# Shaping a nanobody against a carrier domain protein

The target is a carrier domain-containing protein from Actinomycetes, possibly just one domain of it. The binding site is mostly helical, with hydrophobic side chains set among many acidic ones.

Target sequence: MTRETVILRLIYEAIDVVNEGLPPGATLEKAPELALFGAEGRLDSLGLVELLAETELRLQDEFSVSVSLVDDKALSQRNSPFRSVASLANYAAEVLGSELPGRGAGE

Starting nanobody: EVQLVESGGGLVQAGESLRLSCAASGSIFGYHLLGWYRQPPGKQREGVAAIFGDGRTYYAESVKGRFAISKANAKNTVYLQMNSLRPEDTAVYYCKVLFKLGSYWGQGTQVTVSS

In silico complex, binder last:
């Protein structure tokens, strides 16, 4: 199982938790193309923060590292990494790469 | 099972203040995020404010500058100070906590703001 596949599964698990708090018919789909935040996204800023927090916990448990996805700089970017599930997954992989053993070997 | 108990709701006049409390079982140092949500009559539930375990806070635009979220670690309690209340703030207010092994909702407290 690739790191990318694991990250996507953890995001989908976080979506399940967020969906428990949403009314019927307002739930988020589990798809890489799902728009999360921004003009076409279903989440407001607090909904996004909740999803990111749920994802952080799962990443920390799965990979035994301390990571933070909630970053004021990233949240305010025009090309935010949080526009879709796919962009969130790519961002999470980047953050994990900076925290795991073997990062920065440059070879 | 984690229990959350909201309190501090009630009937107030427009322009007045209320302080909501959310008491959680166990230490709030174990919480990653605690959020306040509200459901106005006939509307969908919406996020109001959130506080991380590290103290960072976030607010919905509609309450920015009027509401303040804070925590009292010694009391294992998170507060929502609501100032300059308006009739449109009328709702059932819920707290939600993200704990390492799950997330939990309180049962809600009614806030009614009359003119």
């Amino acid at each position: 199982m690739t790191r990318e596949t694991v990250i996507l599964r953890l995001i989908y698990e976080a979506i399940d938790v967020v969906n428990e708090g949403l009314p019927p018919g307002a739930t988020l789909e589990k798809a890489p193309e799902l728009a999360l935040f921004g003009a076409e996204g279903r989440l407001d800023s607090l909904g996004l923060v909740e999803l990111l927090a749920e994802t952080e916990l799962r990443l920390q448990d799965e990979f035994s590292v301390s990571v933070s996805l909630v970053d004021d700089k990233a949240l305010s970017q025009r090309n935010s990494p949080f526009r879709s599930v796919a962009s969130l997954a790519n961002y999470a992989a980047e953050v994990l790469g900076s925290e795991l053993p073997g990062r920065g070997a440059g070879e | 099972e984690v229990q959350l108990v909201e309190s501090g709701g009630g009937l107030v006049q427009a322009g007045e203040s209320l302080r909501l409390s959310c008491a959680a079982s166990g230490s709030i140092f174990g919480y990653h995020l605690l959020g306040w949500y509200r459901q106005p009559p006939g509307k969908q539930r919406e996020g109001v404010a959130a506080i991380f375990g590290d103290g960072r806070t976030y607010y919905a635009e509609s309450v920015k500058g009027r509401f303040a979220i804070s925590k009292a670690n010694a009391k294992n309690t998170v507060y929502l100070q609501m100032n300059s209340l308006r009739p449109e703030d009328t709702a059932v207010y819920y707290c939600k906590v993200l704990f390492k092994l799950g997330s939990y909702w309180g049962q809600g407290t009614q806030v009614t703001v009359s003119s």

Every structure here is a computer model, and every effect on binding is predicted from such models rather than measured. Each mutant is built from and compared with the reference, the best design so far. Numbering is sequential along each chain, and residues belong to the nanobody unless marked as the target's.

## Mutant 1

Phe52 rests on target Val49, Ala53 and Val70, Lys96 forms a salt bridge with target Glu50, and Ser103 has no lasting contact. What do Phe52Trp, Lys96Gly and Ser103Asn do?

Result: Predicted binding is weaker. The mutant cannot be placed reliably, but glycine cannot keep the salt bridge, which may contribute.

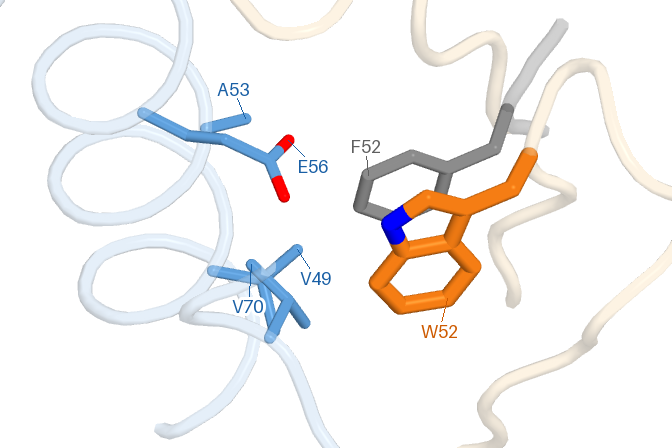
Phe52Trp beside target Val49, Ala53, Glu56 and Val70, with the old side chain gray, the new one orange and target residues blue. Throughout, dashed lines are the polar contacts of just the one model drawn; the text follows the consensus of the predictions, so the two can differ.

## Mutant 2

In CDR2, Tyr58 lies against target Val49, Val70 and Leu75, sharing both valines with Phe52. How do Phe52Tyr and Tyr58Phe fare?

Result: The mutant is predicted to bind better and becomes the reference. Tyr52 leaves target Val49 and hydrogen-bonds to target Glu56, while Phe58 keeps all three partners. Adding a hydroxyl near a carboxylate and removing one from hydrophobic surroundings could both help.

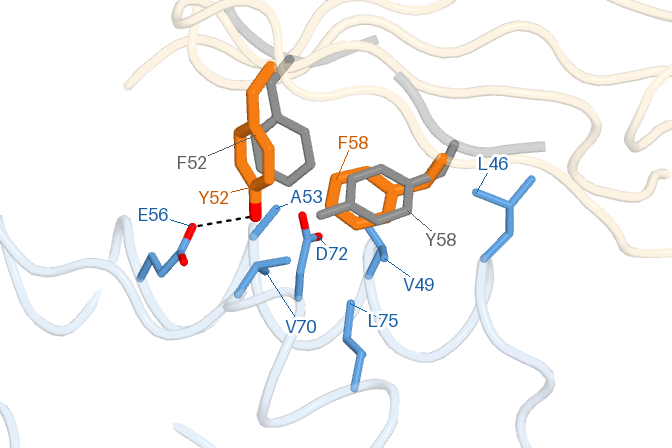
Phe52Tyr and Tyr58Phe with target Val49, Glu56, Val70 and Leu75.

## Mutant 3

His32, in CDR1, contacts target Ala53, Glu56 and Leu57, hydrogen-bonding to the alanine's backbone and to the glutamate. What if His32Met accompanies Phe58Leu on the hydrophobic patch?

Result: Predicted affinity is far lower, and no dependable pose emerges. Losing histidine's hydrogen bonds and phenylalanine's broad face is a plausible cause.

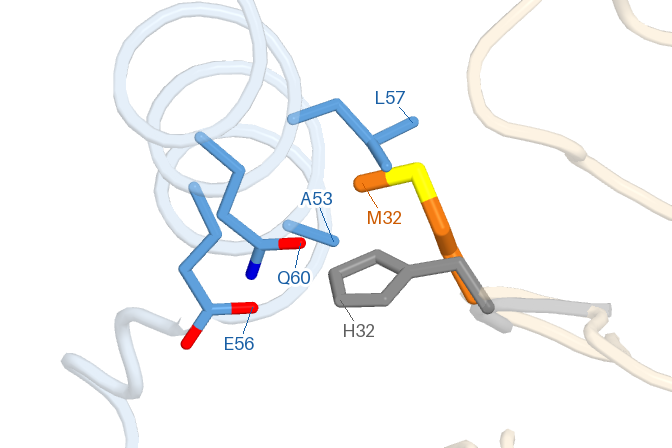
His32Met overlaid on the reference pose, near target Ala53, Glu56 and Leu57.

## Mutant 4

Leu33 covers target Val49 and Ala53, and Tyr52 bonds to target Glu56. What follows from Leu33Glu and Tyr52Asp?

Result: The pair is predicted to be strongly deleterious. Its placement is uncertain, but two carboxylates probably suit neither the hydrophobic surface nor the surrounding glutamates.

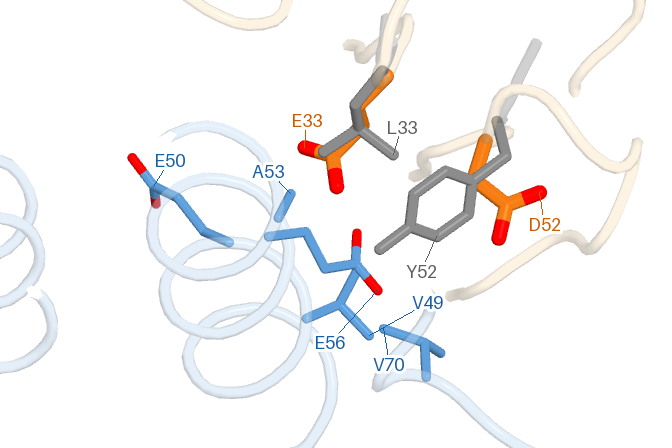
Leu33Glu and Tyr52Asp overlaid on the reference pose, near target Val49, Glu50, Ala53 and Glu56.

## Mutant 5

Leu33 sits on target Val49 and Ala53, whereas Tyr59 only grazes target Ser45 and Leu46. How do Leu33Thr and Tyr59Trp rank?

Result: They rank far lower. Thr33 just reaches target Ala53, His32 loses its backbone hydrogen bond, and Trp59 stays peripheral. Threonine seems too short to replace leucine's packing.

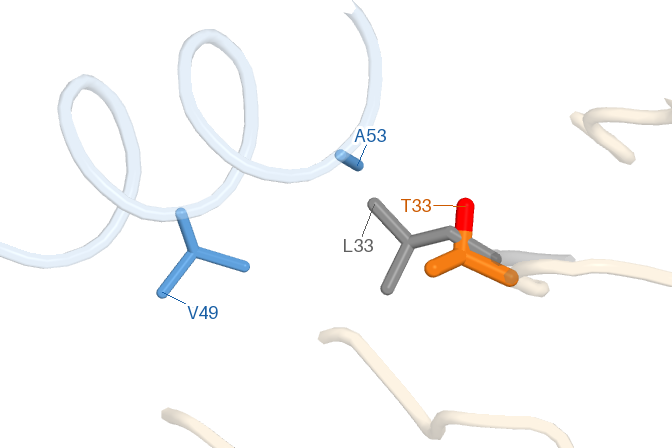
Leu33Thr with target Val49 and Ala53.

## Mutant 6

Arg56 hydrogen-bonds to the backbone of target Val70, while Ala50 and Tyr59 brush target Leu46. What do Ala50Gly, Arg56Lys and Tyr59Arg bring?

Result: Predicted binding is much weaker. Lys56 keeps the bond and adds one to target Ser68, but Gly50 and Arg59 make no stable contact, and Leu33 leaves target Ala53. Lost packing may outweigh the extra bond.

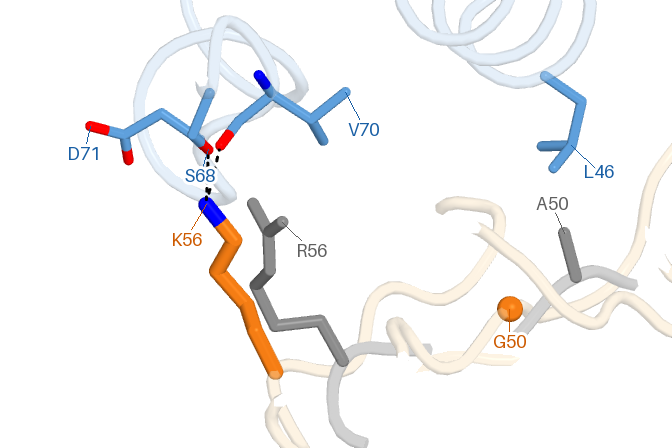
Arg56Lys and Ala50Gly with target Leu46, Ser68 and Val70.

## Mutant 7

His32 bonds to target Ala53 and Glu56, Phe58 covers the hydrophobic patch, and Tyr59 skims the rim. What happens with His32Val, Phe58Gly and Tyr59Trp?

Result: The mutant is predicted to bind far worse. It has no trustworthy pose, perhaps because two central rings disappear at once.

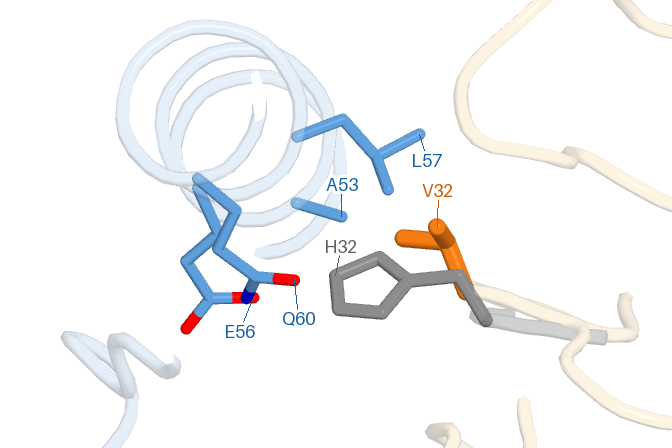
His32Val overlaid on the reference pose, near target Ala53, Glu56 and Leu57.

## Mutant 8

Tyr52 bonds to target Glu56, and Tyr59 lightly meets target Ser45 and Leu46. What if Tyr52Phe and Tyr59Phe remove both hydroxyls?

Result: Predicted affinity is lower. Phe52 returns to target Val49, which Leu33 no longer covers. The missing hydrogen bond probably matters, even though Lys96 gains a salt bridge with target Glu54.

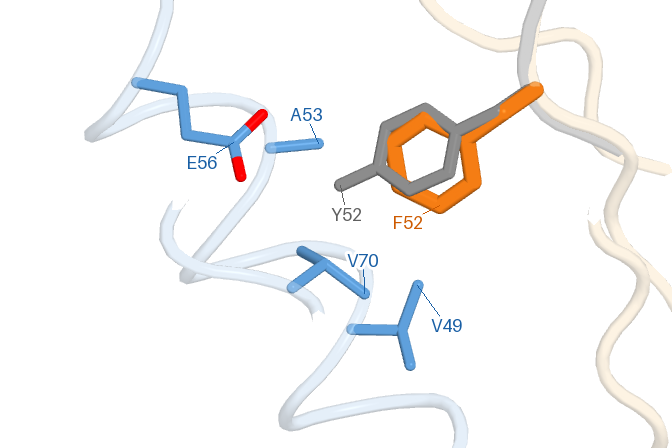
Tyr52Phe with target Val49, Ala53, Glu56 and Val70.

## Mutant 9

Tyr52 nestles against target Ala53, Glu56 and Val70, Tyr59 is at the rim, and Phe99 grazes target Leu57. How do Tyr52Trp, Tyr59Phe and Phe99Tyr fare?

Result: This mutant ranks far lower. Trp52 still bonds to target Glu56 but leaves target Ala53, and Leu33, Arg56 and Phe58 each lose a contact. The larger ring may crowd its neighbors.

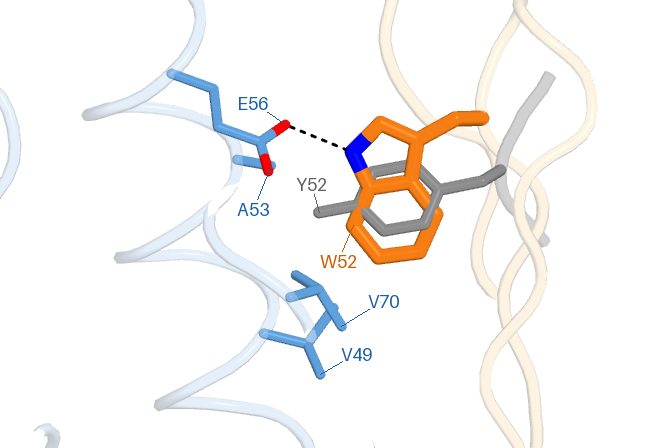
Tyr52Trp with target Val49, Ala53, Glu56 and Val70.

## Mutant 10

Tyr52 and Phe58 share target Val70, and Phe99 brushes target Leu57. What do Tyr52Gly, Phe58Tyr and Phe99Ser do?

Result: Predicted binding is far weaker. Gly52 makes no lasting contact. Tyr58 adds target Leu46, and Arg56 trades its backbone bond for a salt bridge with target Asp72, but apparently neither replaces the missing ring.

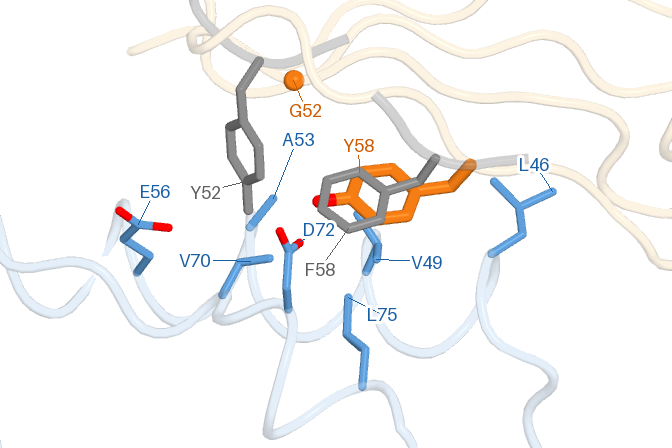
Tyr52Gly and Phe58Tyr with target Leu46, Val49, Glu56 and Val70.

## Mutant 11

Leu98, in CDR3, lies on target Ala53, Glu54 and Leu57, while Tyr59 skims target Ser45 and Leu46. What is the effect of Tyr59Phe and Leu98Glu?

Result: The pair is predicted to be deleterious. Phe59 keeps its light contacts, but Glu98 sits near target Glu50 and Glu54, suggesting charge repulsion.

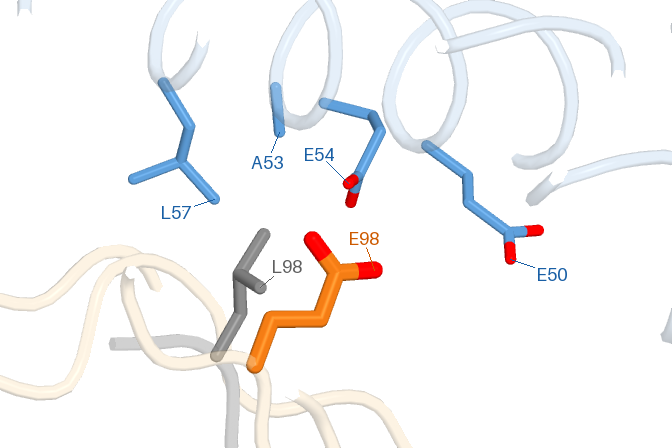
Leu98Glu with target Glu50, Ala53, Glu54 and Leu57.

## Mutant 12

Phe58 spans target Val49, Val70 and Leu75, and Lys100 just reaches target Leu57 and Gln60. How do Phe58His and Lys100Asp compare?

Result: The mutant is predicted to bind worse, despite new packing by Tyr37 and Leu101. His58 loses target Leu75, so a smaller, polar ring may cover this patch poorly. Asp100 also adds negative charge facing an acidic target.

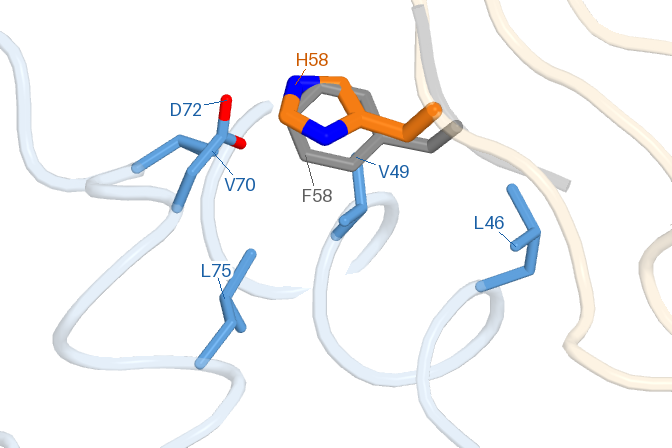
Phe58His with target Val49, Val70 and Leu75.

## Mutant 13

With Phe58 on the same three target residues and Tyr59 at the rim, what do Phe58Leu and Tyr59Phe do?

Result: Predicted affinity is much lower. Leu58 holds only target Val49, while contacts at position 59 are unchanged. Spanning the patch seems to take an aromatic ring.

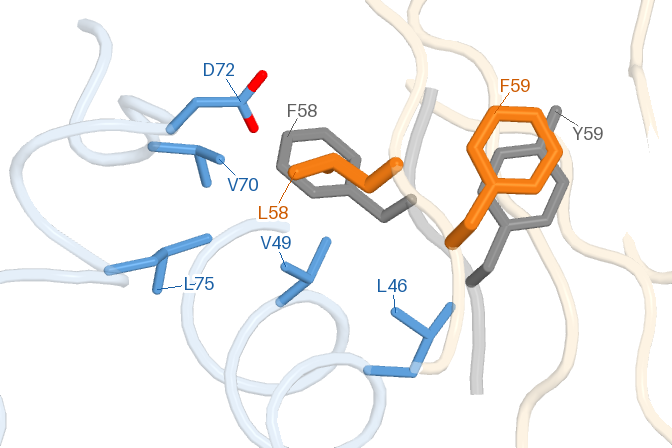
Phe58Leu and Tyr59Phe with target Leu46, Val49, Val70 and Leu75.

## Mutant 14

Leu33 rests on target Val49 and Ala53, and Phe99 grazes target Leu57. Where do Leu33Asp and Phe99His rank?

Result: They rank far lower, with no reliable pose. Together with the glutamate and threonine mutants, this suggests that position 33 needs a hydrophobic side chain.

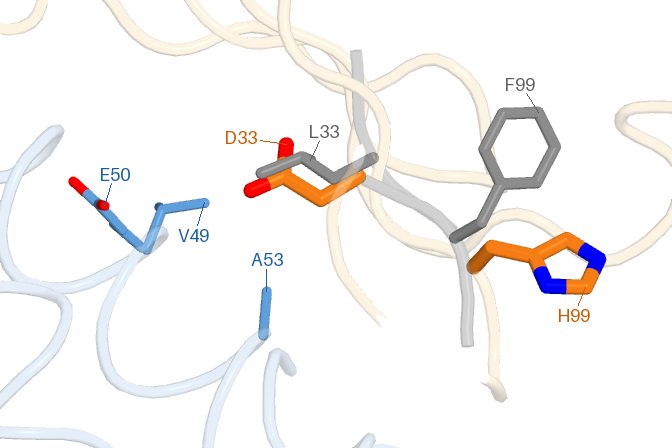
Leu33Asp and Phe99His overlaid on the reference pose, with target Val49, Glu50 and Ala53.

## Mutant 15

His32 bonds to target Ala53 and Glu56, Phe58 covers the hydrophobic patch, and Phe99 brushes target Leu57. What comes of His32Tyr, Phe58Tyr and Phe99Tyr?

Result: Predicted binding is weaker. Tyr32 bonds to target Glu56 and Gln60 but not to the backbone, Tyr58 keeps its partners, and Tyr99 has none. The lost backbone bond or the hydroxyl at position 58 could be responsible.

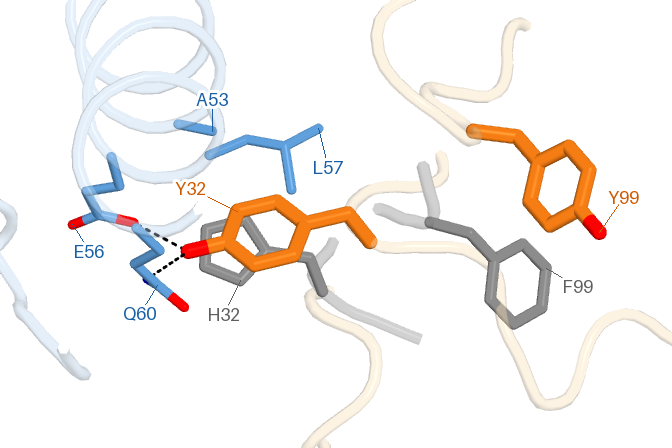
His32Tyr and Phe99Tyr with target Ala53, Glu56, Leu57 and Gln60.

## Mutant 16

Neither Phe29 in CDR1 nor Asp54 in CDR2 touches the target consistently. What do Phe29Asp and Asp54Tyr do?

Result: Predicted affinity is higher, making this the new reference. Asp29 makes no stable contact, and Tyr54 brushes target Ser68 and Val70. Arg56 gains a salt bridge with target Asp72, and Leu101 meets target Leu57. Both gains also occur in lower-ranking mutants, so the contacts do not fully explain the result.

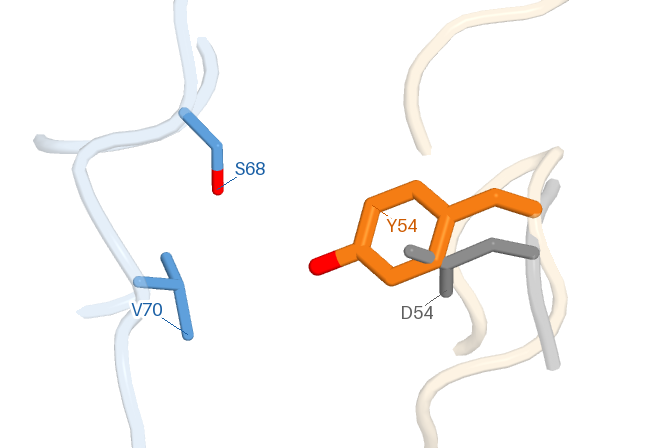
Asp54Tyr with target Ser68 and Val70.

## Mutant 17

In this reference, Leu34 and Phe99 lack lasting contacts, and Ser103 grazes target Val17 and Glu54. How do Leu34Met, Phe99Tyr and Ser103Asn fare?

Result: The trio is predicted to be beneficial and is kept. Met34 and Tyr99 have no stable target partner, while Asn103 hydrogen-bonds to target Glu54. Its longer reach may help, though the change is never tested alone and also appears in lower-ranking mutant 1.

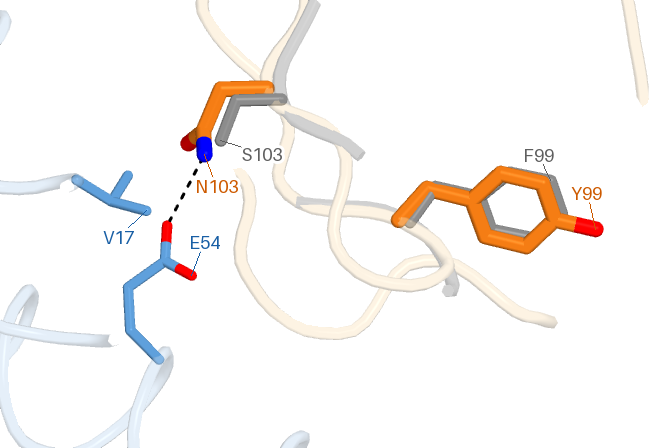
Ser103Asn and Phe99Tyr with target Val17 and Glu54.

## What the target wants

Mutant 17 is the best design overall and is predicted to bind far better than the start, with a confidently modelled interface. It carries Phe29Asp, Leu34Met, Phe52Tyr, Asp54Tyr, Tyr58Phe, Phe99Tyr and Ser103Asn.

Final nanobody: EVQLVESGGGLVQAGESLRLSCAASGSIDGYHLMGWYRQPPGKQREGVAAIYGYGRTFYAESVKGRFAISKANAKNTVYLQMNSLRPEDTAVYYCKVLYKLGNYWGQGTQVTVSS

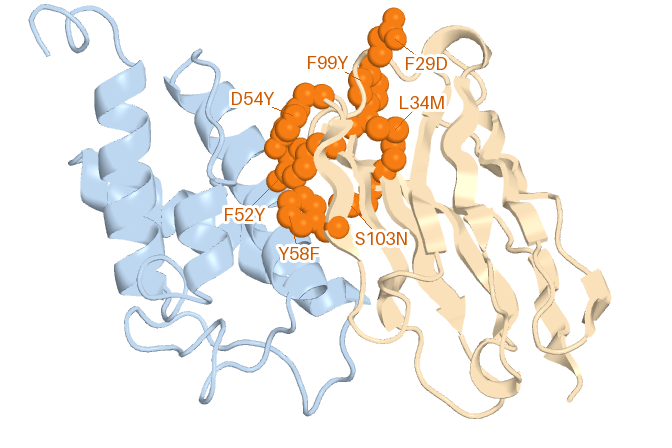
The final complex, with the target pale blue, the nanobody pale orange and the changed side chains as orange spheres.

Because every mutant combines changes, preferences at single positions are inferences. The predictions favor a hydrophobic center: Leu33 on target Val49 and Ala53, Leu98 on target Ala53 and Leu57, and the ring of Phe58 across target Val49, Val70 and Leu75. Leu101 extends this packing to target Arg58 and Asp61.

Around that center, they favor hydrogen-bond donors and positive charges facing the target's acids. His32 and Tyr52 engage target Glu56, Tyr37 and Lys96 engage target Glu50, Asn103 reaches target Glu54, and Arg56 pairs with target Asp72.

The predictions argue against acidic side chains at positions 33, 52 and 98, smaller ones at 33, 52 and 58, tryptophan at 52, and the replacements tried for His32. In these models, an extra polar contact does not appear to make up for lost central packing.